The target is Hfq, a bacterial RNA-binding protein, and the binder is a 126-residue nanobody (VHH).

Target sequence: MSGEKTQNVQDVFLNHVRKNKVPVTVFLVNGVKLQGVITWFDNFCVLLRRDGQSQLVYKHAISTVMPAAPIQLFEPAKEDASEQS

Starting nanobody sequence: AVQLQASGGGFVQPGGSLRLSCAASGFTSSTYTIGWFRQAPGKEREFVSAIIWGSGNTYYADSVKGRFTISRDNSKNTVYLQMNSLRAEDTATYYCARLMGFLINPHFSVEAFGVWGQGTQVTVSS

A model of the two together, with the target as the first chain:
Amino acid sequence: MSGEKTQNVQDVFLNHVRKNKVPVTVFLVNGVKLQGVITWFDNFCVLLRRDGQSQLVYKHAISTVMPAAPIQLFEPAKEDASEQS
Amino acid sequence: AVQLQASGGGFVQPGGSLRLSCAASGFTSSTYTIGWFRQAPGKEREFVSAIIWGSGNTYYADSVKGRFTISRDNSKNTVYLQMNSLRAEDTATYYCARLMGFLINPHFSVEAFGVWGQGTQVTVSS
């Protein structure tokens, strides 16, 4: 029962873009857009780095994190391996 | 390439109903979040409804709550917008779009939607 597909998908996503240094656009709820690489995160915030500067962004202020290129979040286990683009 | 096709628009009298369809081609899974937006003449495109992959949670603009229902048929890669109790102010071109990022909070920015279908016209008039 427990463990199946109960992974925290947000953490999987954020870890992926952090580990692979995927450039992202962070859309804030107030309409502001920030660009950079996420270098760290916890339950409350992310750290976004661009041009040698870092800024702390609280998750409650974020609407969407958009990666610059398509990403695959899960190891292909024959169930999710058919994702394209 | 991923493509979206919105259909089901038409002319209807106030109080009537329509069901819009958003068929996705080029998708190989049901992992995408789909939103509906509308644009009336002379106005900016506005959020109508969205259905979130995974959770299945649905969201609605205040102006359509209780009248519109968004649903999804994963076997057909199609999202539906059932529009009941239509009013003249619902007249607009309706678009479906795919969210191009990962949603953290349910504030649906038009700019975060990167794949857009062709619009379908809904006209509510007596």
């Amino acid at each position: 029962m427990s463990g199946e597909k109960t992974q925290n998908v947000q953490d999987v996503f954020l870890n992926h873009v952090r580990k692979n240094k995927v450039p992202v656009t962070v859309f804030l709820v107030n309409g502001v857009k920030l660009q950079g690489v996420i270098t760290w995160f916890d339950n409350f915030c992310v750290l976004l780095r661009r041009d040698g500067q870092s800024q702390l962004v609280y998750k409650h202020a974020i609407s969407t994190v958009m990666p610059a290129a398509p990403i695959q979040l899960f190891e292909p286990a024959k169930e999710d391996a058919s994702e394209q683009s | 390439a991923v493509q979206l096709q919105a259909s089901g628009g038409g002319f209807v009298q106030p109080g009537g109903s329509l069901r819009l369809s958003c068929a996705a081609s080029g998708f190989t899974s049901s992992t995408y979040t789909i939103g509906w937006f509308r644009q009336a003449p002379g106005k900016e495109r506005e959020f109508v409804s969205a259905i979130i992959w995974g959770s299945g949670n649905t969201y609605y603009a205040d102006s359509v709550k209780g009248r519109f229902t968004i649903s999804r048929d994963n076997s057909k890669n199609t999202v539906y917008l059932q529009m009941n109790s239509l009013r003249a102010e619902d007249t607009a071109t309706y678009y479906c779009a795919r969210l191009m990022g990962f949603l953290i909070n349910p504030h649906f920015s038009v700019e975060a939607f990167g794949v857009w279908g062709q619009g379908t016209q809904v006209t509510v008039s007596s």

Residues are numbered sequentially along each chain, not by an antibody scheme. The site on Hfq centres on the strand from Ser63 to Pro67. Around it lie the helical residues Val9, Gln10, Phe13 and Lys59 to Ala61, the strand residues Phe27 and Lys33, and the loop residues Val29 and Ile62. The starting nanobody meets this surface with its CDR3 loop.

All structures and outcomes here are computational predictions that have not been tested experimentally. Each variant is made from, and compared with, the best nanobody so far, called the working design.

The first variant, His107Arg, replaces a CDR3 histidine that rests against target Val29 and Ser63 and hydrogen bonds to the Val29 backbone. Following this substitution, the nanobody is predicted to bind far less tightly. No reliable bound structure emerges. A long, charged side chain may be poorly suited to the nonpolar surface of Val29.

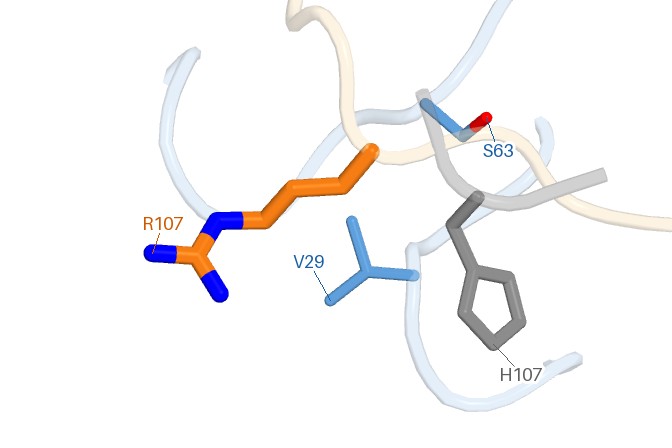
His107Arg beside target Val29 and Ser63, with the old side chain in gray, the new one in orange and target residues in blue. These views use one predicted model apiece and draw its polar contacts as dashes; the text follows the consensus of the predictions, so the two can differ.

Met100Ile + His107Phe changes the same histidine and a methionine that lies against target Met66. The predicted affinity roughly equals that of the working design, which is retained. Ile100 still meets Met66, while Phe107 covers Val29 and Ser63 and keeps its backbone hydrogen bond to Ser63. The lost hydrogen bond to Val29 seems dispensable, although the substitutions could offset each other.

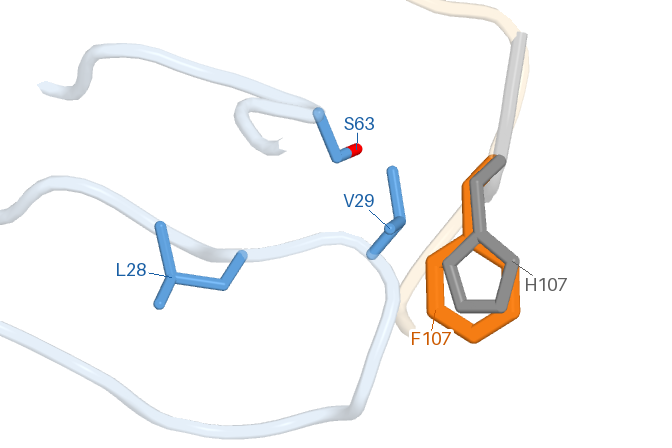
His107Phe with target Leu28, Val29 and Ser63.

Ile104Ser alters a residue that nestles among target Gln10, Lys59 and Ile62 and pairs its backbone with Ser63. The change greatly harms modelled binding, and the nanobody can no longer be placed with confidence. Serine is probably too small and polar to fill the space isoleucine occupies.

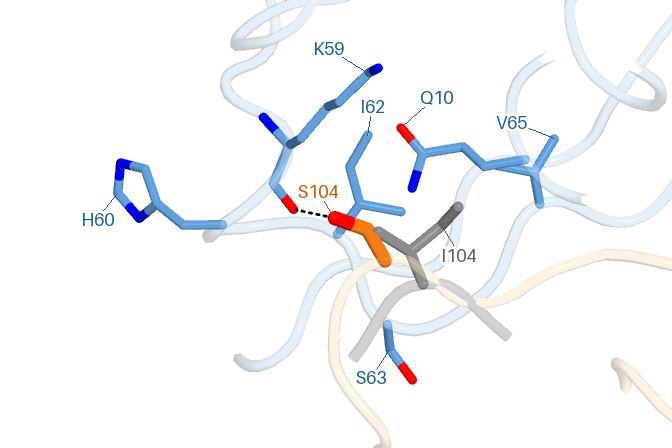
Ile104Ser with target Gln10, Lys59, Ile62 and Ser63.

Leu103Tyr replaces a leucine that only grazes target Ser63 and Thr64. Carrying it, the nanobody is expected to bind far worse than the working design, and its position becomes uncertain. The sparse contacts do not explain this, though the larger ring might disturb the shape of CDR3.

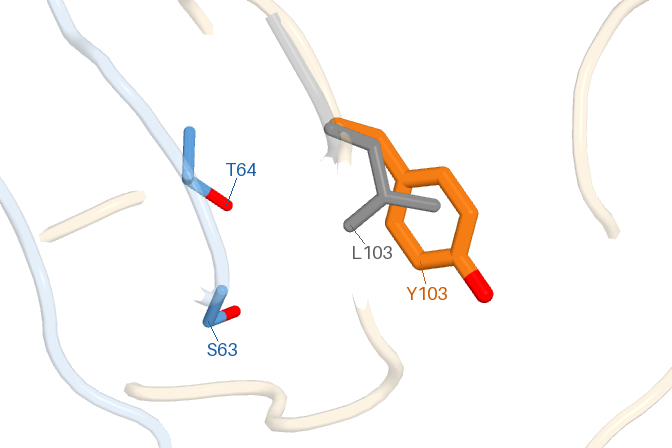
Leu103Tyr with target Ser63 and Thr64.

In Leu99Thr + Asn105Gly, the original leucine leans on target Thr64, and the asparagine side chain hydrogen bonds to the backbone of target Lys59 and Ile62. Following these substitutions, binding is predicted to be much weaker, with no dependable complex. Glycine removes those side-chain bonds and may loosen the loop, while threonine offers less nonpolar surface. Either could be responsible.

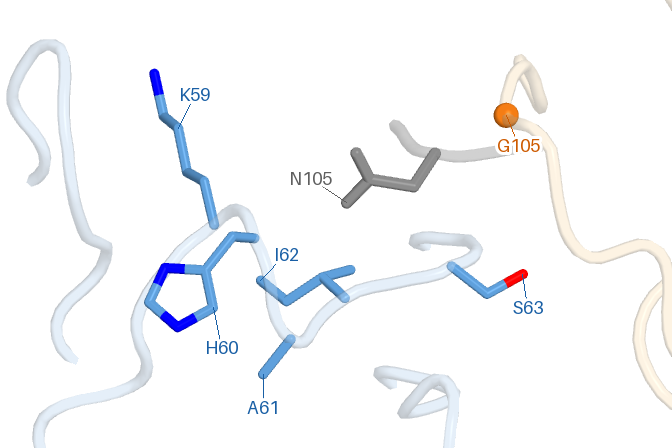
Asn105Gly overlaid on the earlier design's pose, with target Lys59 to Ser63.

Met100Phe puts an aromatic ring in place of the methionine touching target Met66. The computed affinity trails that of the working design. Phe100 keeps Met66 and reaches target Pro70, and binder Asn105 gains contact with target Ile62. The added contacts do not account for the decline, but a rigid ring may fit less comfortably than a flexible chain.

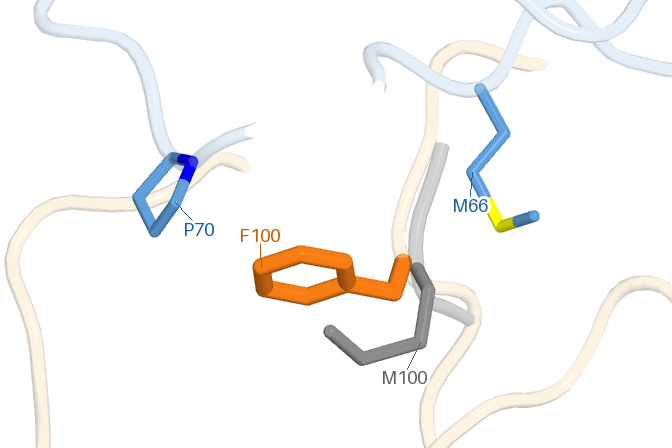
Met100Phe with target Met66 and Pro70.

Gly101Asn adds a side chain where the binder skims target Thr64 to Pro67. It severely impairs predicted binding and leaves no well-defined complex. The loop may need glycine's small size or backbone freedom to pass so close to the target strand.

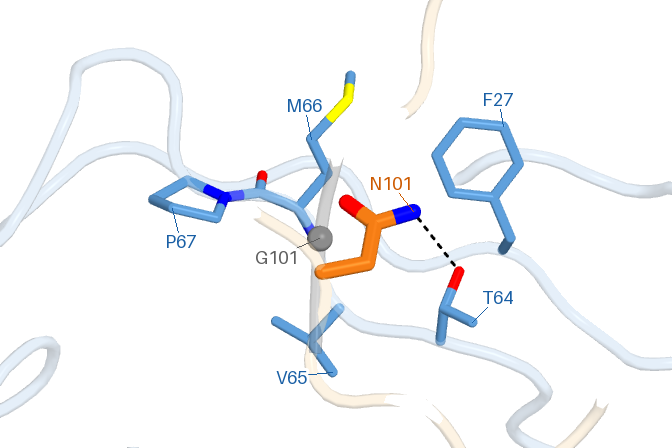
Gly101Asn with target Phe27 and Thr64 to Pro67.

Thr28Ala lies in CDR1, where the threonine has no persistent contact with Hfq. Carrying it, the nanobody is predicted to bind better, and this variant becomes the working design. Ala28 makes no persistent contact either, but Trp53 in CDR2 now rests on target Val9. The benefit is presumably indirect, and the contacts do not establish its cause.

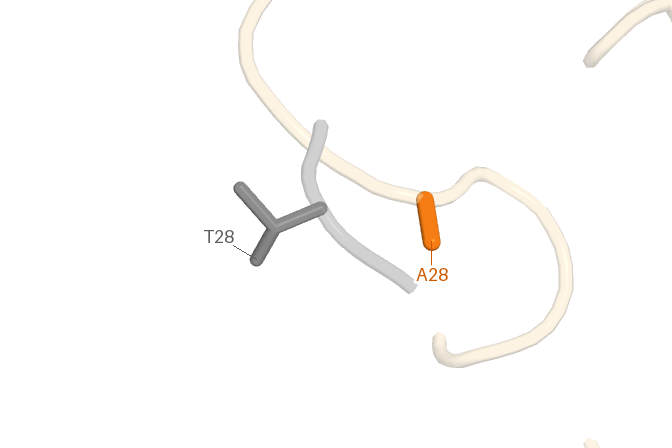
Thr28Ala, with the earlier binder overlaid on the variant's pose and no target residue near enough to draw.

Leu99Ile + Leu103Asn changes the leucine against target Thr64 and the one brushing Ser63 and Thr64. Following these substitutions, the nanobody is expected to bind far less tightly. Ile99 retains Thr64 and Asn103 hydrogen bonds to the Ser63 backbone, while binder Trp53 leaves target Val9. The new bond may not repay the loss of leucine's shape or nonpolar character, but the two effects cannot be separated.

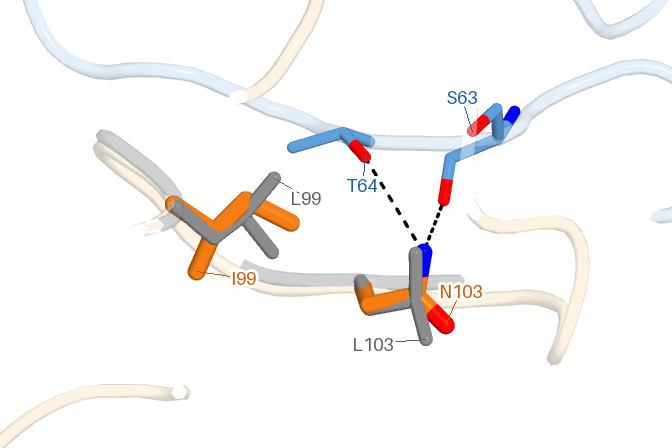
Leu99Ile + Leu103Asn with target Ser63 and Thr64.

Phe102Thr removes a ring that sits among target Val9, Gln10, Phe13 and Leu73, at a position whose backbone pairs with target Val65. The modelled affinity falls far below that of the working design, and no trustworthy arrangement is found. Threonine is probably too short to cover this largely hydrophobic patch.

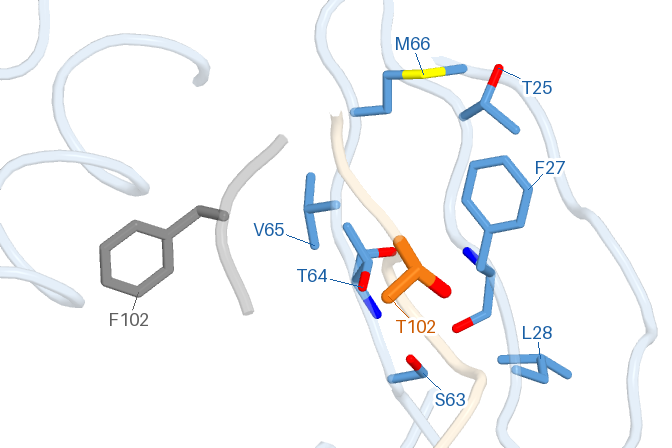
Phe102Thr overlaid on the earlier design's pose, with target Thr25, Phe27, Leu28 and Ser63 to Met66.

Phe102Leu + Ile104Gln alters that ring together with the isoleucine, which at this stage touches target Gln10, Lys59, Ile62 and Val65. The pair sharply weakens predicted binding. Both backbone pairings survive, and binder Glu111 gains a salt bridge to target Lys33. Leu102 meets target Gln10, Phe13 and Leu14, while the Gln104 side chain keeps only Ile62. Backbone pairing appears insufficient without well-fitted side chains, though neither substitution can be blamed alone.

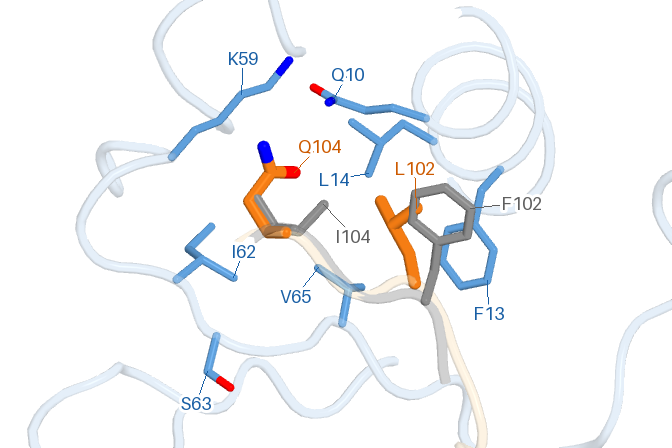
Phe102Leu + Ile104Gln with target Gln10, Phe13, Leu14, Lys59, Ile62 and Val65.

Trp53Ala + His107Val replaces the tryptophan on target Val9 and the histidine on target Val29. Carrying both, the nanobody is predicted to bind better, and they join Thr28Ala in the working design. Ala53 has no lasting target contact. Val107 lacks the hydrogen bond to Val29 but still lies against it and keeps its backbone bond to target Ser63. Binder Glu111 now rests on target Lys33 and forms a salt bridge with it. That bridge and the nonpolar match between valines may contribute, but neither substitution is tested alone.

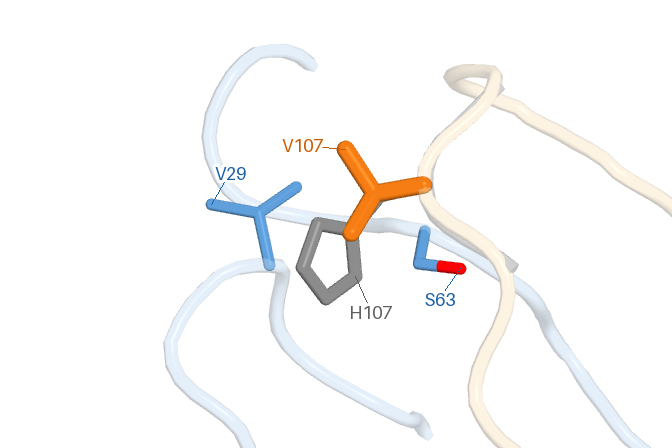
His107Val with target Val29 and Ser63.

Ala112Gly deletes a methyl group seated against target Phe27 and Thr64. Following this substitution, computed binding is far weaker. Gly112 hardly reaches Phe27, and binder Glu111 loses its contact and salt bridge with target Lys33, although binder Ile104 gains target Val65. The methyl probably fills a small hollow and steadies this end of CDR3.

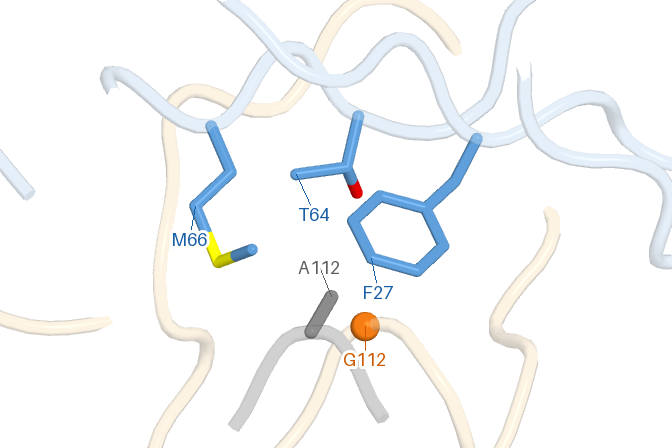
Ala112Gly with target Phe27, Thr64 and Met66.

Ile104Met exchanges the isoleucine among target Gln10, Lys59 and Ile62 for an unbranched nonpolar residue. The predicted affinity about matches that of the working design, so isoleucine stays. Met104 preserves these contacts and the backbone pairing with target Ser63, and also reaches Val65. Hydrophobic bulk seems to matter here more than exact shape.

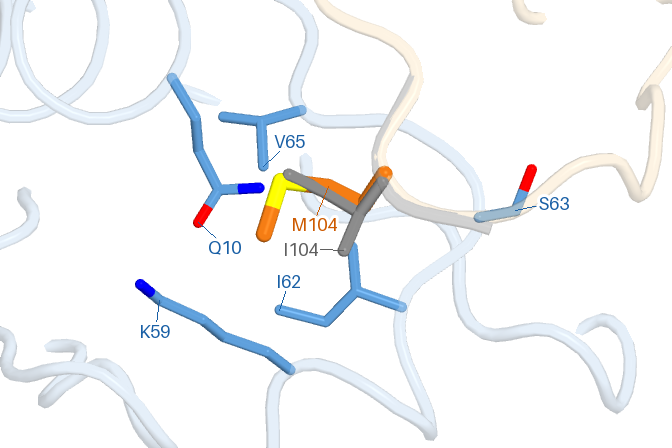
Ile104Met with target Gln10, Lys59, Ile62, Ser63 and Val65.

Met100Leu + Asn105Gly changes the methionine on target Met66 and the asparagine bonded to the backbone of target Lys59 and Ile62. The combination badly hurts modelled binding, leaving the binding mode unresolved. Both variants containing Asn105Gly fare this way, which casts suspicion on the glycine without isolating it.

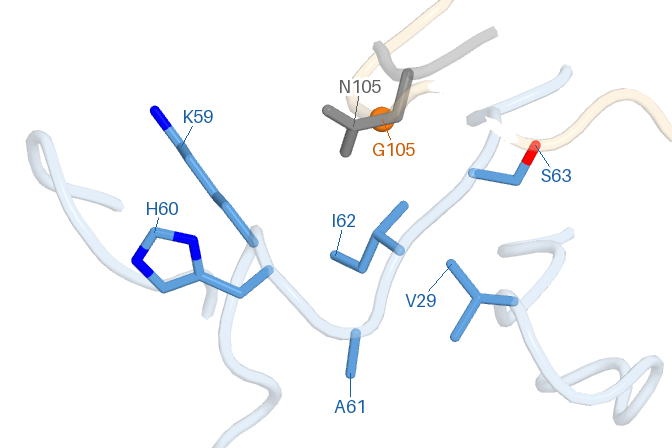
Asn105Gly with target Val29 and Lys59 to Ser63.

Met100Tyr again replaces the methionine beside target Met66. Carrying it, the nanobody is expected to bind far worse than the working design. Like phenylalanine, tyrosine touches both Met66 and target Pro70. The two results suggest that an aromatic ring is unfavorable here despite its longer reach.

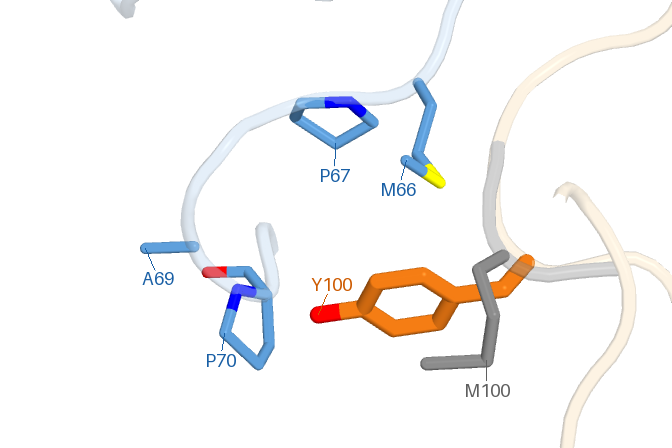
Met100Tyr with target Met66, Pro67, Ala69 and Pro70.

Ile104Asn introduces a short amide where isoleucine meets target Gln10, Lys59 and Ile62. Following this substitution, the nanobody is predicted to bind much less tightly and has no reliable placement. Asparagine is not much smaller than isoleucine, so the cost of burying a polar group is a likely cause, consistent with the serine, glutamine and methionine variants.

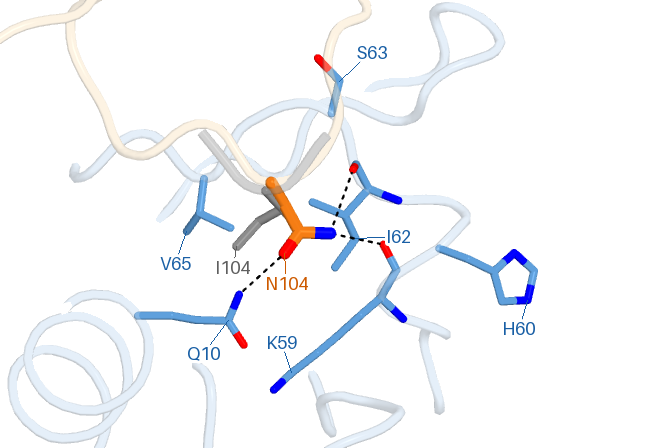
Ile104Asn with target Gln10, Lys59, Ile62 and Ser63.

Asn105Leu replaces the amide bonded to the backbone of target Lys59 and Ile62 with a nonpolar group of similar size. The computed affinity is lower than that of the working design. Leu105 keeps the main-chain bonds to target Ile62 and Ser63 and touches Val29, His60 and Ile62. This packing apparently does not make up for the lost side-chain hydrogen bonds.

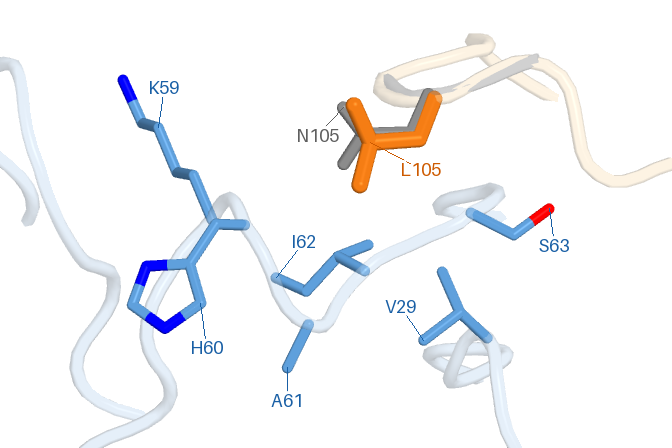
Asn105Leu with target Val29 and Lys59 to Ser63.

Leu99Trp enlarges the residue leaning on target Thr64. Carrying it, the nanobody is predicted to bind far worse than the working design, and no convincing complex forms. The indole is probably too bulky for the space beside the target strand.

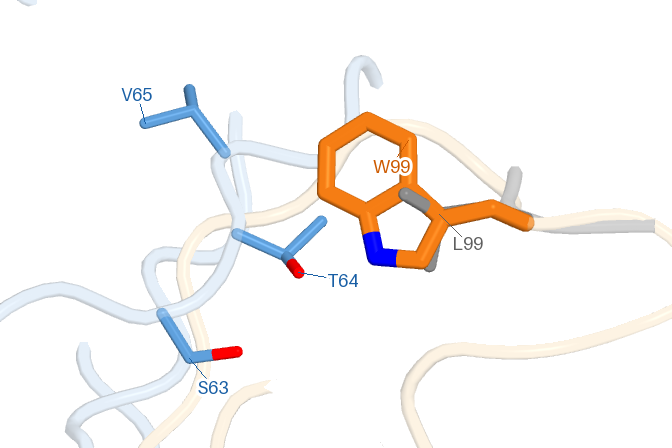
Leu99Trp overlaid on the earlier design's pose, with target Ser63, Thr64 and Val65.

The best design overall carries Thr28Ala + Trp53Ala + His107Val. Its interface is modelled with confidence, and it is predicted to bind far better than the starting nanobody.

Final nanobody sequence: AVQLQASGGGFVQPGGSLRLSCAASGFASSTYTIGWFRQAPGKEREFVSAIIAGSGNTYYADSVKGRFTISRDNSKNTVYLQMNSLRAEDTATYYCARLMGFLINPVFSVEAFGVWGQGTQVTVSS

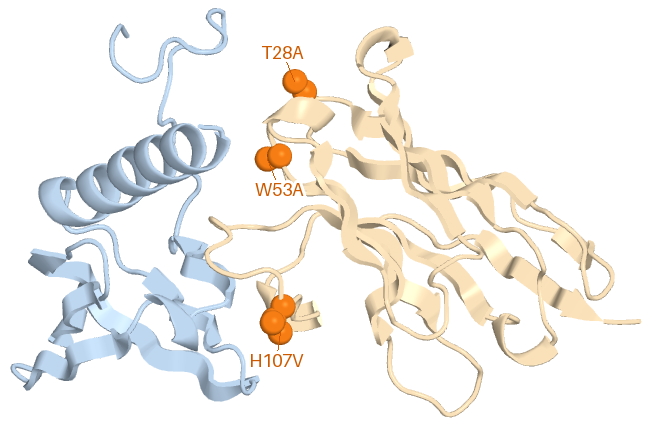
The final complex, with Hfq in pale blue, the nanobody in pale orange and side chains that differ from the start as orange spheres.

The predictions favor a binder whose CDR3 backbone pairs with target Ile62, Ser63 and Val65, supported by closely fitting side chains. Binder position 102 is best served by phenylalanine against target Val9, Gln10 and Phe13, and position 104 by isoleucine or methionine among target Gln10, Lys59 and Ile62. Position 105 favors asparagine, whose amide bonds to the target backbone. Around this core, the preferred arrangement places binder Leu99 on target Thr64, a nonaromatic hydrophobic residue at 100 on Met66, an uncharged residue such as valine at 107 on Val29, Glu111 beside Lys33, and Ala112 against Phe27. Binder Gly101 and Leu103 are worth keeping despite their light contacts.

The predictions disfavor polar residues at binder position 104, threonine at 102, aromatic rings at 99, 100 or 103, arginine at 107, and loss of the Asn105 amide or the Ala112 methyl. An added contact does not by itself signal better predicted binding, and a substitution outside the interface, such as Thr28Ala, can still improve it.